User: The target is an NAD-dependent epimerase/dehydratase domain-containing protein from Pentapetalae.

Target sequence: MLPVLFPPLQYQTLRQALPKDQMMDENCWSDKEYCRATKNWYCLSKTEAESEAWEYAKTSGLDVVTICPSLILGPILHSAVNASSKVLIKLLKEGYESLENKLRHLVDVRDVAEALLLVYEKPEAEGRYICTAYAIRTKDLEEKLRNLYPNYSYPKSFTEEEAGIKLSSEKLQRLGWSYRPLEETLVDSVESYQKTGILD

Starting nanobody, numbered sequentially: QVQLVESGGGLVQSGDSLRLSCTASGRLLDFVDVGWYRQAPGKRRELVADIDELGEIDYADSVKGRFTISRDNTKDTVYLQMNSLKPEDTAVYYCNAMGRLNGKDYWGKGTQVTVSS

Predicted complex (target, then binder):
Amino acid sequence: MLPVLFPPLQYQTLRQALPKDQMMDENCWSDKEYCRATKNWYCLSKTEAESEAWEYAKTSGLDVVTICPSLILGPILHSAVNASSKVLIKLLKEGYESLENKLRHLVDVRDVAEALLLVYEKPEAEGRYICTAYAIRTKDLEEKLRNLYPNYSYPKSFTEEEAGIKLSSEKLQRLGWSYRPLEETLVDSVESYQKTGILD
Amino acid sequence: QVQLVESGGGLVQSGDSLRLSCTASGRLLDFVDVGWYRQAPGKRRELVADIDELGEIDYADSVKGRFTISRDNTKDTVYLQMNSLKPEDTAVYYCNAMGRLNGKDYWGKGTQVTVSS
Repeated sequence: MLPVLFPPLQYQTLRQALPKDQMMDENCWSDKEYCRATKNWYCLSKTEAESEAWEYAKTSGLDVVTICPSLILGPILHSAVNASSKVLIKLLKEGYESLENKLRHLVDVRDVAEALLLVYEKPEAEGRYICTAYAIRTKDLEEKLRNLYPNYSYPKSFTEEEAGIKLSSEKLQRLGWSYRPLEETLVDSVESYQKTGILD
Repeated sequence: QVQLVESGGGLVQSGDSLRLSCTASGRLLDFVDVGWYRQAPGKRRELVADIDELGEIDYADSVKGRFTISRDNTKDTVYLQMNSLKPEDTAVYYCNAMGRLNGKDYWGKGTQVTVSS
């Protein structure tokens, strides 16, 4: 069995594939036509790459399992940052006048690593696995950060966004996966940003 | 040394359109996030729009539906198409990028946009 980790899910393109308020599971795929129309080439190429991996598994007879994480947070080990860590950095820098109150799907990098080990070790592991731990509105995420780190320049207000698409990691959790508390992920993330000089 | 150079600012009438460009001296793909901020006299610098390496776009509420951010990685350029301009859009517009190494913010020198009524 070959575990394959794919880059983070793109929530906006999943929204177009399903009705609002539906819980998305592993049967849900990004809408390629919406990706093309919005010029979201990252999401299009990611979706096509996973589709090709499954076609290869089918034709070769390889036993493949895919891990599809949400936005990955946690301590950075090098000074390199990515779009996922920007979610937190954006709240802690600049003192924005307002931001959109987006629904964020997040997971700790260490819990993603455990998911890869779990699917490798479990012979019953099969198909796609959504790997997400937290579903939180940006405003609520900011509130948690403000309580932990009151001295950063937080946004003054948040605008309402459409109802977000909810992601389910229930299939992965039934396999035995669990995740750490969000506060631990937030603290470890911010401390690593301070240590690397991204934040003061 | 990374440089961000804005162009396309100017004086326009209310209801007009304007297109800002920001060209990076290096590869645009080396940035986690690129976008536009603006600062009017007596106000804080505020986000106008940004687009990240995953293609996620954020807009300030005041510009949603009127402004469109896009990027062309082959030209290492980020664009802000500003339609239906209002006097309230008058500001210095700054290009910003967040570098992948150390998360450093890079800022352009800004370009003035003035919208008369």

Expert: All structures and outcomes here are computed predictions, not experimental measurements.

User: What does Gly55Lys/Gly103Asn do to the nanobody?

Expert: Gly55 in CDR2 grazes target Gln10 and Gln12, while Gly103 in CDR3 grazes target Ser79, Val81, Lys93 and Ile198. Predicted binding is greatly reduced, and no reliable pose emerges. Losing glycine's flexibility may strain either loop.

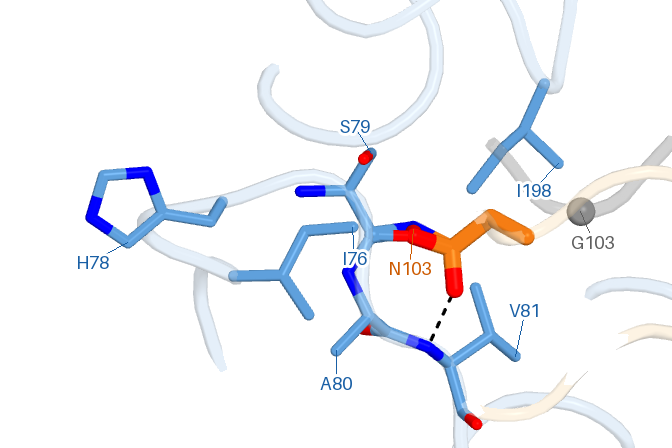
Gly103Asn near target Ser79 and Val81, with the old residue gray, the new orange and the target blue. Each close-up shows one of several predicted models, with close polar atoms joined by dashes; the discussion ignores those that don't recur across predictions.

User: And Arg100Gly/Gly103Phe?

Expert: Arg100 in CDR3 forms a backbone-to-backbone hydrogen bond with target Val81, which Gly103 brushes. This is a far poorer predicted binder, with no dependable placement. Glycine could still form that bond, but might loosen the loop.

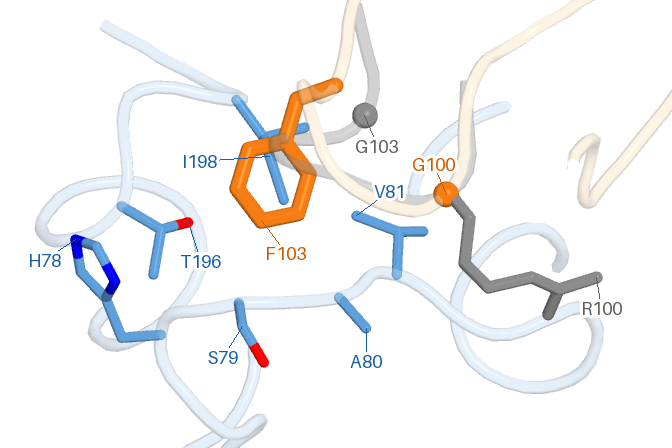
Arg100Gly/Gly103Phe beside target Ser79, Val81 and Ile198.

User: What about Ile57Arg/Gly103Trp?

Expert: Ile57 in CDR2 hydrogen-bonds through its backbone to target Lys102, while Gly103 makes only glancing contacts. The design underperforms badly in silico. Its pose is uncertain, so contacts cannot explain why.

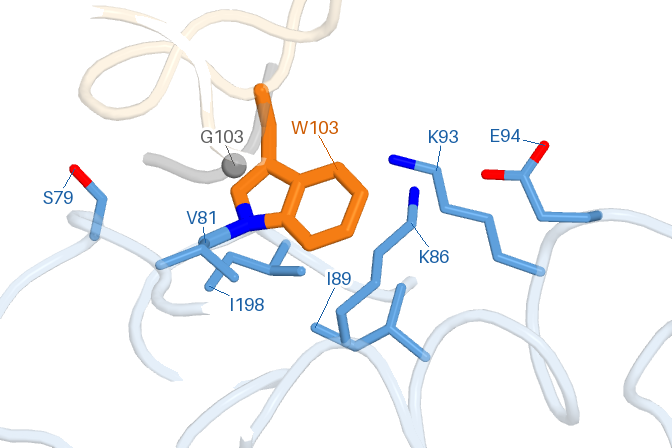
Gly103Trp with target Val81, Lys93 and Ile198.

User: How does Leu54Met/Arg100Leu fare?

Expert: Leu54 in CDR2 rests against target Tyr42 and Ala83, and Arg100 bonds to target Val81. Predicted affinity falls, with no clear pose. Flexible methionine may fit less snugly, or leucine may suit position 100 poorly.

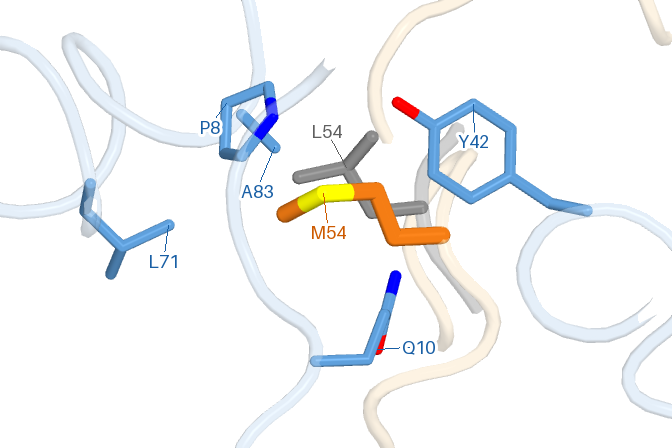
Leu54Met beside target Tyr42 and Ala83.

User: What happens with Asp52Trp/Gly103Lys?

Expert: Asp52 in CDR2 contacts target Ala83 and forms a salt bridge with target Lys86; Gly103 skims the surface. Predicted binding is essentially unchanged, so the starting design remains the baseline. Trp52 lies against target Lys86, Val87 and Lys90. Lys103 hydrogen-bonds to the target's Ser79 backbone and meets its Thr196 and Ile198. These gains may offset losing the salt bridge and binder Glu53's hold on target Ala83.

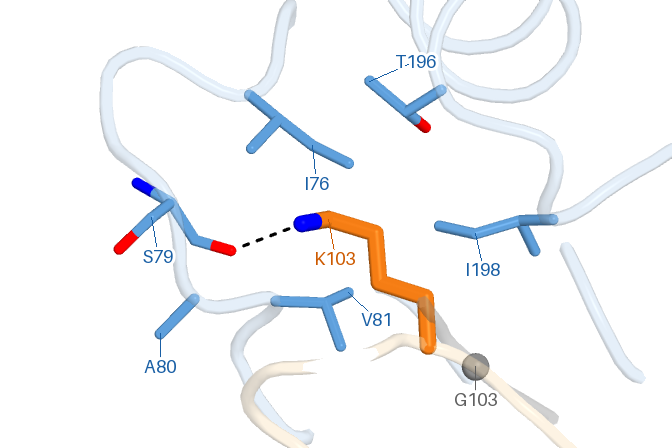
Gly103Lys with target Ser79, Thr196 and Ile198.

User: And Glu53Leu/Asn102Val?

Expert: Glu53 in CDR2 hydrogen-bonds to the backbone of target Ala83, and Asn102 in CDR3 bonds to target Ser79. Predicted affinity falls steeply, leaving no trustworthy pose. Neither new side chain can hydrogen-bond, which may be the cause.

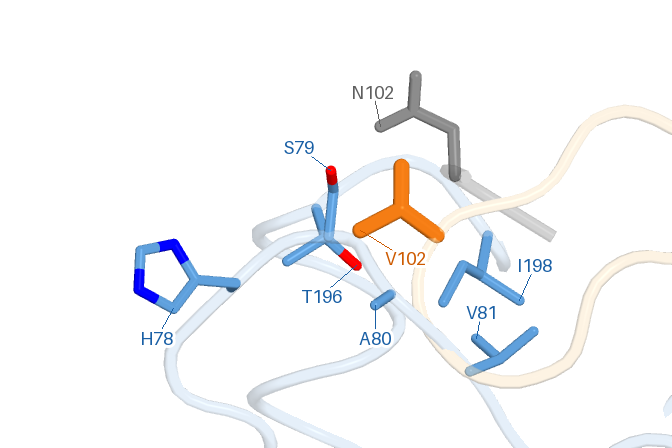
Asn102Val, overlaid on the baseline pose, near target Ser79 and Ala80.

User: What about Tyr59Gln/Gly99Asp?

Expert: Tyr59 in CDR2 has no consistent target contact, and Gly99 in CDR3 just reaches target Val81. The pair is predicted to be harmless, but is not kept. Gln59 grazes target Glu100 and Asp99 finds no steady partner, suggesting that both are peripheral.

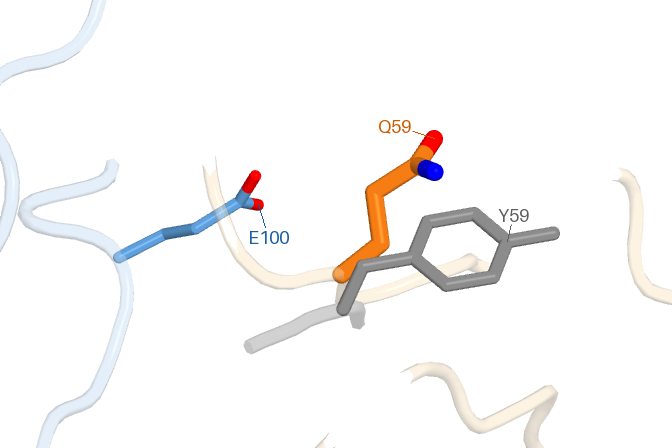
Tyr59Gln near target Glu100.

User: What does Leu54Ile/Asp105Ser do?

Expert: Leu54 sits against target Tyr42 and Ala83, while Asp105 in CDR3 lies near the similarly negative target Glu94. Predicted binding is improved, and this becomes the baseline. Ile54 keeps the packing and adds a backbone hydrogen bond to target Gln10, while Ser105 removes the charge repulsion. Either could outweigh the lost salt bridge between binder Asp33 and target Lys86.

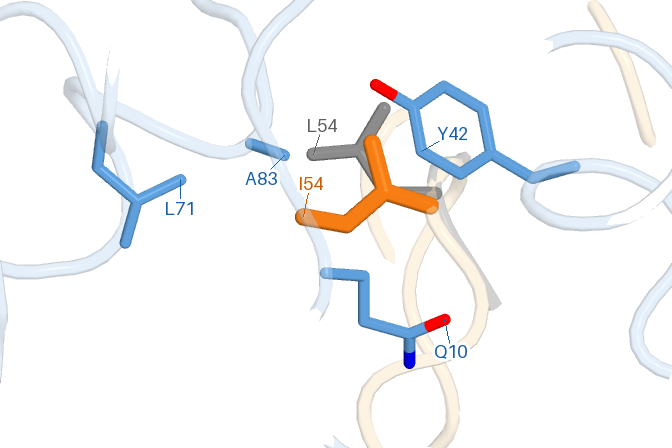
Leu54Ile with target Gln10, Tyr42 and Ala83.

User: How about Asp33Gln/Asp52Gln?

Expert: Asp33 in CDR1 and Asp52 both press against target Lys86, Asp52 with a salt bridge. The substitutions are predicted to be very harmful, and the pose is unresolved. Removing both negative charges beside a lysine plausibly weakens attraction.

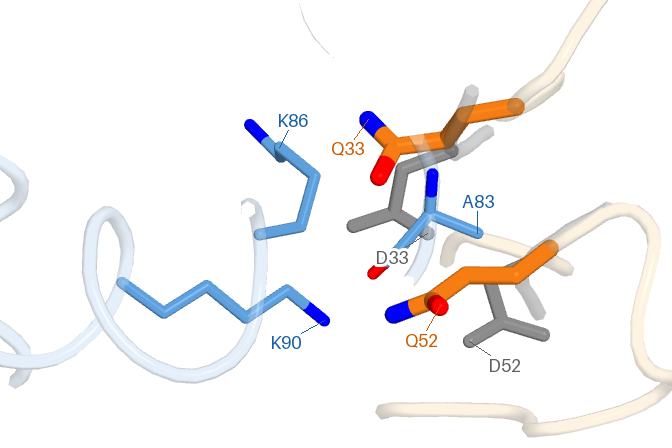
Asp33Gln/Asp52Gln near target Ala83, Lys86 and Lys90.

User: And Val32Leu/Glu56Tyr?

Expert: Val32 in CDR1 nestles against target Val81, Asn82 and Lys86. Glu56 in CDR2 forms salt bridges with target Lys102 and Arg104. Predicted affinity falls sharply, without a reliable pose. Leucine may crowd its site, or the lost charge may matter.

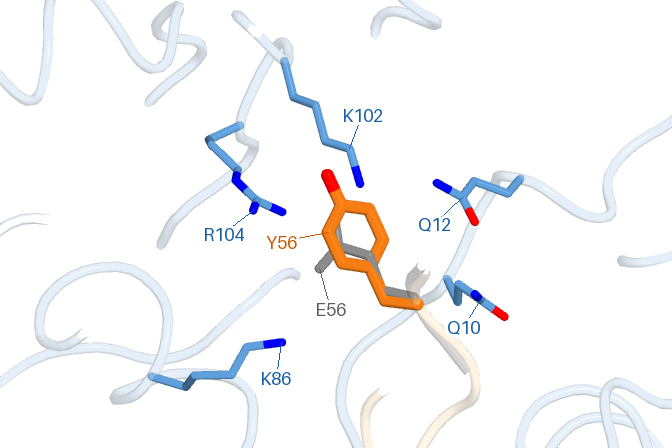
Glu56Tyr, overlaid on the baseline pose, near target Lys102 and Arg104.

User: What comes of Ile54Asp/Leu101Tyr?

Expert: Ile54 contacts target Gln10, Tyr42 and Ala83, while Leu101 in CDR3 brushes target Ser79. This design is a much poorer predicted binder. The pose shifts: Asp54 retains only target Tyr42, Tyr101 meets target Ala80, and binder Glu56 loses its salt bridges. A charge probably suits the nonpolar contacts at position 54 poorly, though Tyr101 may contribute.

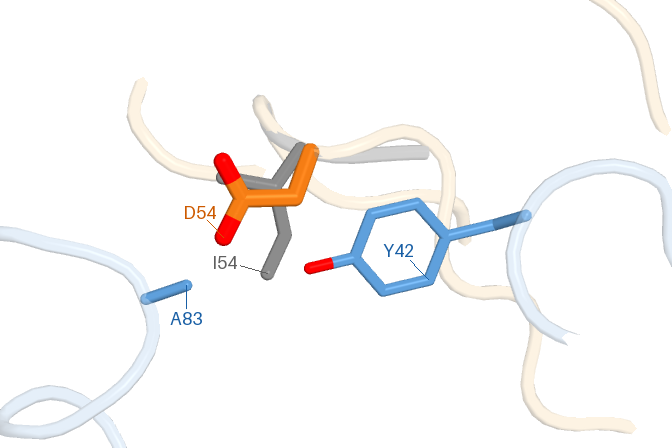
Ile54Asp near target Tyr42 and Ala83, with the old binder overlaid on the new pose.

User: What about Glu53Thr/Asp58His?

Expert: Glu53 touches target Asn82 and bonds to target Ala83. Asp58 in CDR2 pairs with target Lys90 and Lys102, but sits near the target's negative Glu100. Predicted binding is strongly reduced. Thr53 scarcely reaches target Ala83, while His58 contacts target Tyr96 and Ser98, and framework Tyr37 loses target Tyr96. The new contacts apparently fail to repay the losses.

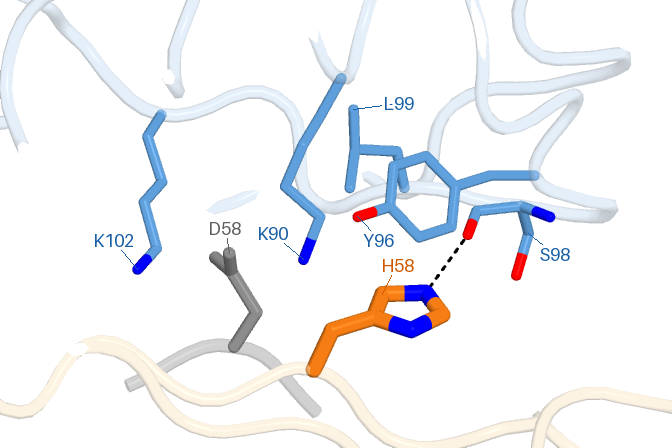
Asp58His among target Lys90, Tyr96, Ser98 and Lys102.

User: And Asp58Asn/Leu101Ile?

Expert: Asp58 has those mixed charge partners, and Leu101 grazes target Ser79. The design outperforms the baseline in silico and replaces it. Asn58 gives up the salt bridges but hydrogen-bonds to target Lys102, while Ile101 touches as lightly as leucine. Relieving repulsion from target Glu100 may help, although neither substitution is tested alone.

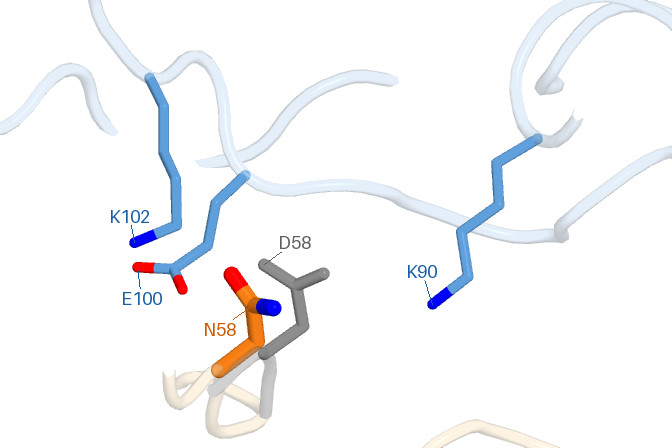
Asp58Asn with target Lys90, Glu100 and Lys102.

User: How does Val32Ala/Ile101Val fare?

Expert: Val32 fits against target Val81, Asn82 and Lys86; Ile101 skims target Ser79. Predicted affinity falls a long way, and placement is uncertain. Together with the Leu32 design, this suggests that valine's size suits position 32, though both designs carry a second substitution.

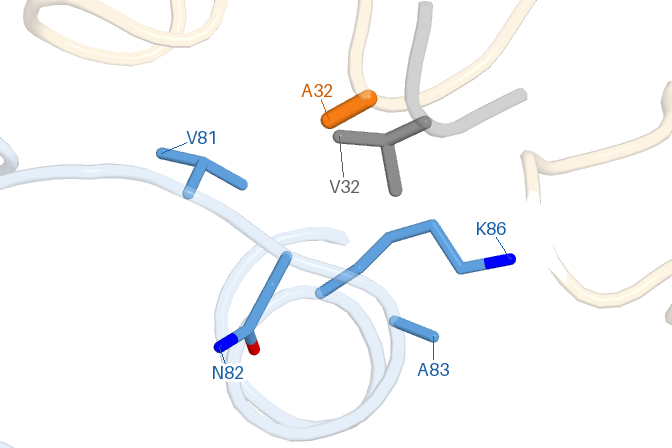
Val32Ala beside target Val81, Asn82 and Lys86.

User: What does Gly55Thr/Glu56Trp do?

Expert: In this baseline, Gly55's backbone bonds to target Gln10, while Glu56 touches target Lys102 and pairs with target Arg104. The design underperforms heavily in silico. Thr55 hydrogen-bonds to target Gln10 and Asn40, and Trp56 lies against target Gln10, Gln12 and Leu71. The added packing seemingly cannot replace the salt bridge.

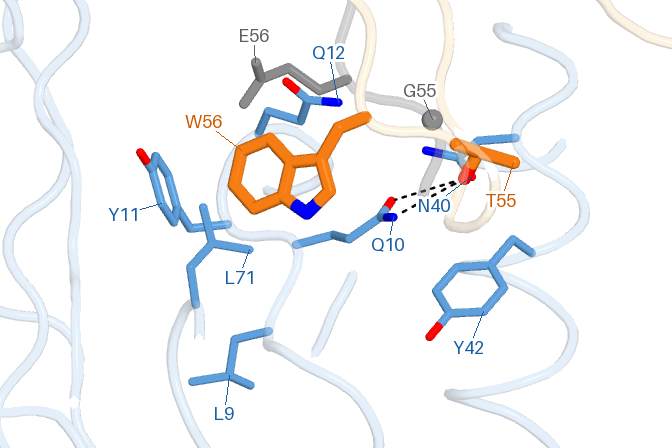
Gly55Thr/Glu56Trp with target Gln10, Gln12, Asn40 and Leu71.

User: And Asp52Glu/Ile101Gly?

Expert: Asp52 pairs with target Lys86, and Ile101 lightly meets target Ser79. Predicted binding is much reduced, with no settled pose. Charge is preserved, so glutamate's geometry or a floppier CDR3 may be responsible; bulk alone seems unlikely, given the Trp52 design.

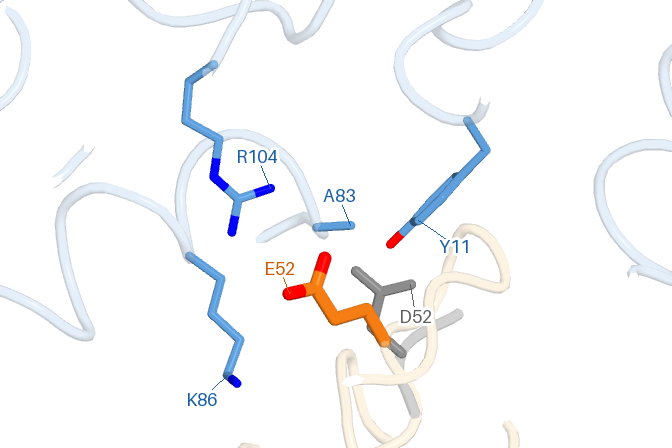
Asp52Glu near target Ala83, Lys86 and Arg104.

User: What about Ile54Val/Gly99Ala?

Expert: Ile54 rests against target Gln10, Tyr42 and Ala83, and Gly99 grazes target Val81. Predicted affinity rises, making this the baseline. Val54 keeps target Tyr42 and Ala83 and bonds through its backbone to target Gln10. Ala99 still makes little contact, while binder Tyr37 shifts from target Tyr96 to Glu94. Valine may fit more neatly, or alanine may steady CDR3.

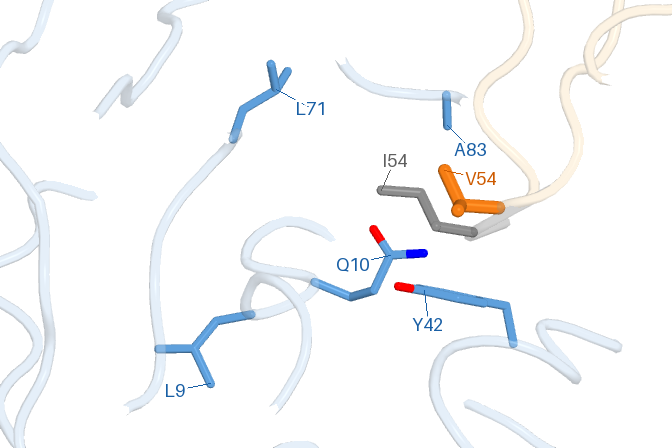
Ile54Val with target Gln10, Tyr42 and Ala83.

User: Which design is best overall, and what does this target want?

Expert: The design carrying Leu54Val/Asp58Asn/Gly99Ala/Leu101Ile/Asp105Ser leads, and is a far better predicted binder than the start.

Final sequence: QVQLVESGGGLVQSGDSLRLSCTASGRLLDFVDVGWYRQAPGKRRELVADIDEVGEINYADSVKGRFTISRDNTKDTVYLQMNSLKPEDTAVYYCNAMARINGKSYWGKGTQVTVSS

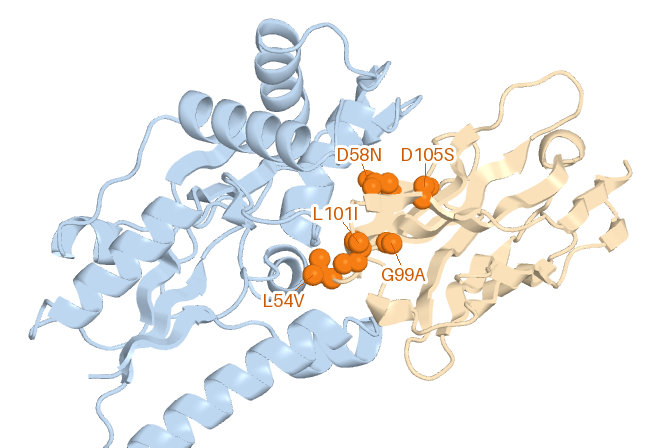
The final complex, with the target pale blue, the binder pale orange and side chains differing from the start as orange spheres.

The predictions favor acidic binder residues facing the target's positive charges: Asp33 and Asp50 at its Lys90, Asp52 at its Lys86, and Glu56 at its Lys102 and Arg104. Near target Glu100 and Glu94, they favor neutral polar residues at binder positions 58 and 105.

Compact, branched hydrophobic side chains suit binder positions 32 and 54, facing target Val81 and Tyr42 respectively. Binder Glu53, Arg100 and Asn102 supply hydrogen bonds to the target backbone at Ala83, Val81 and Ser79.

Because the substitutions come in pairs, single-position lessons remain inferences. The predictions nevertheless argue against resizing binder Val32, charging position 54, placing aromatics at 56, neutralizing 33 and 52 together, or making 53 and 102 both nonpolar.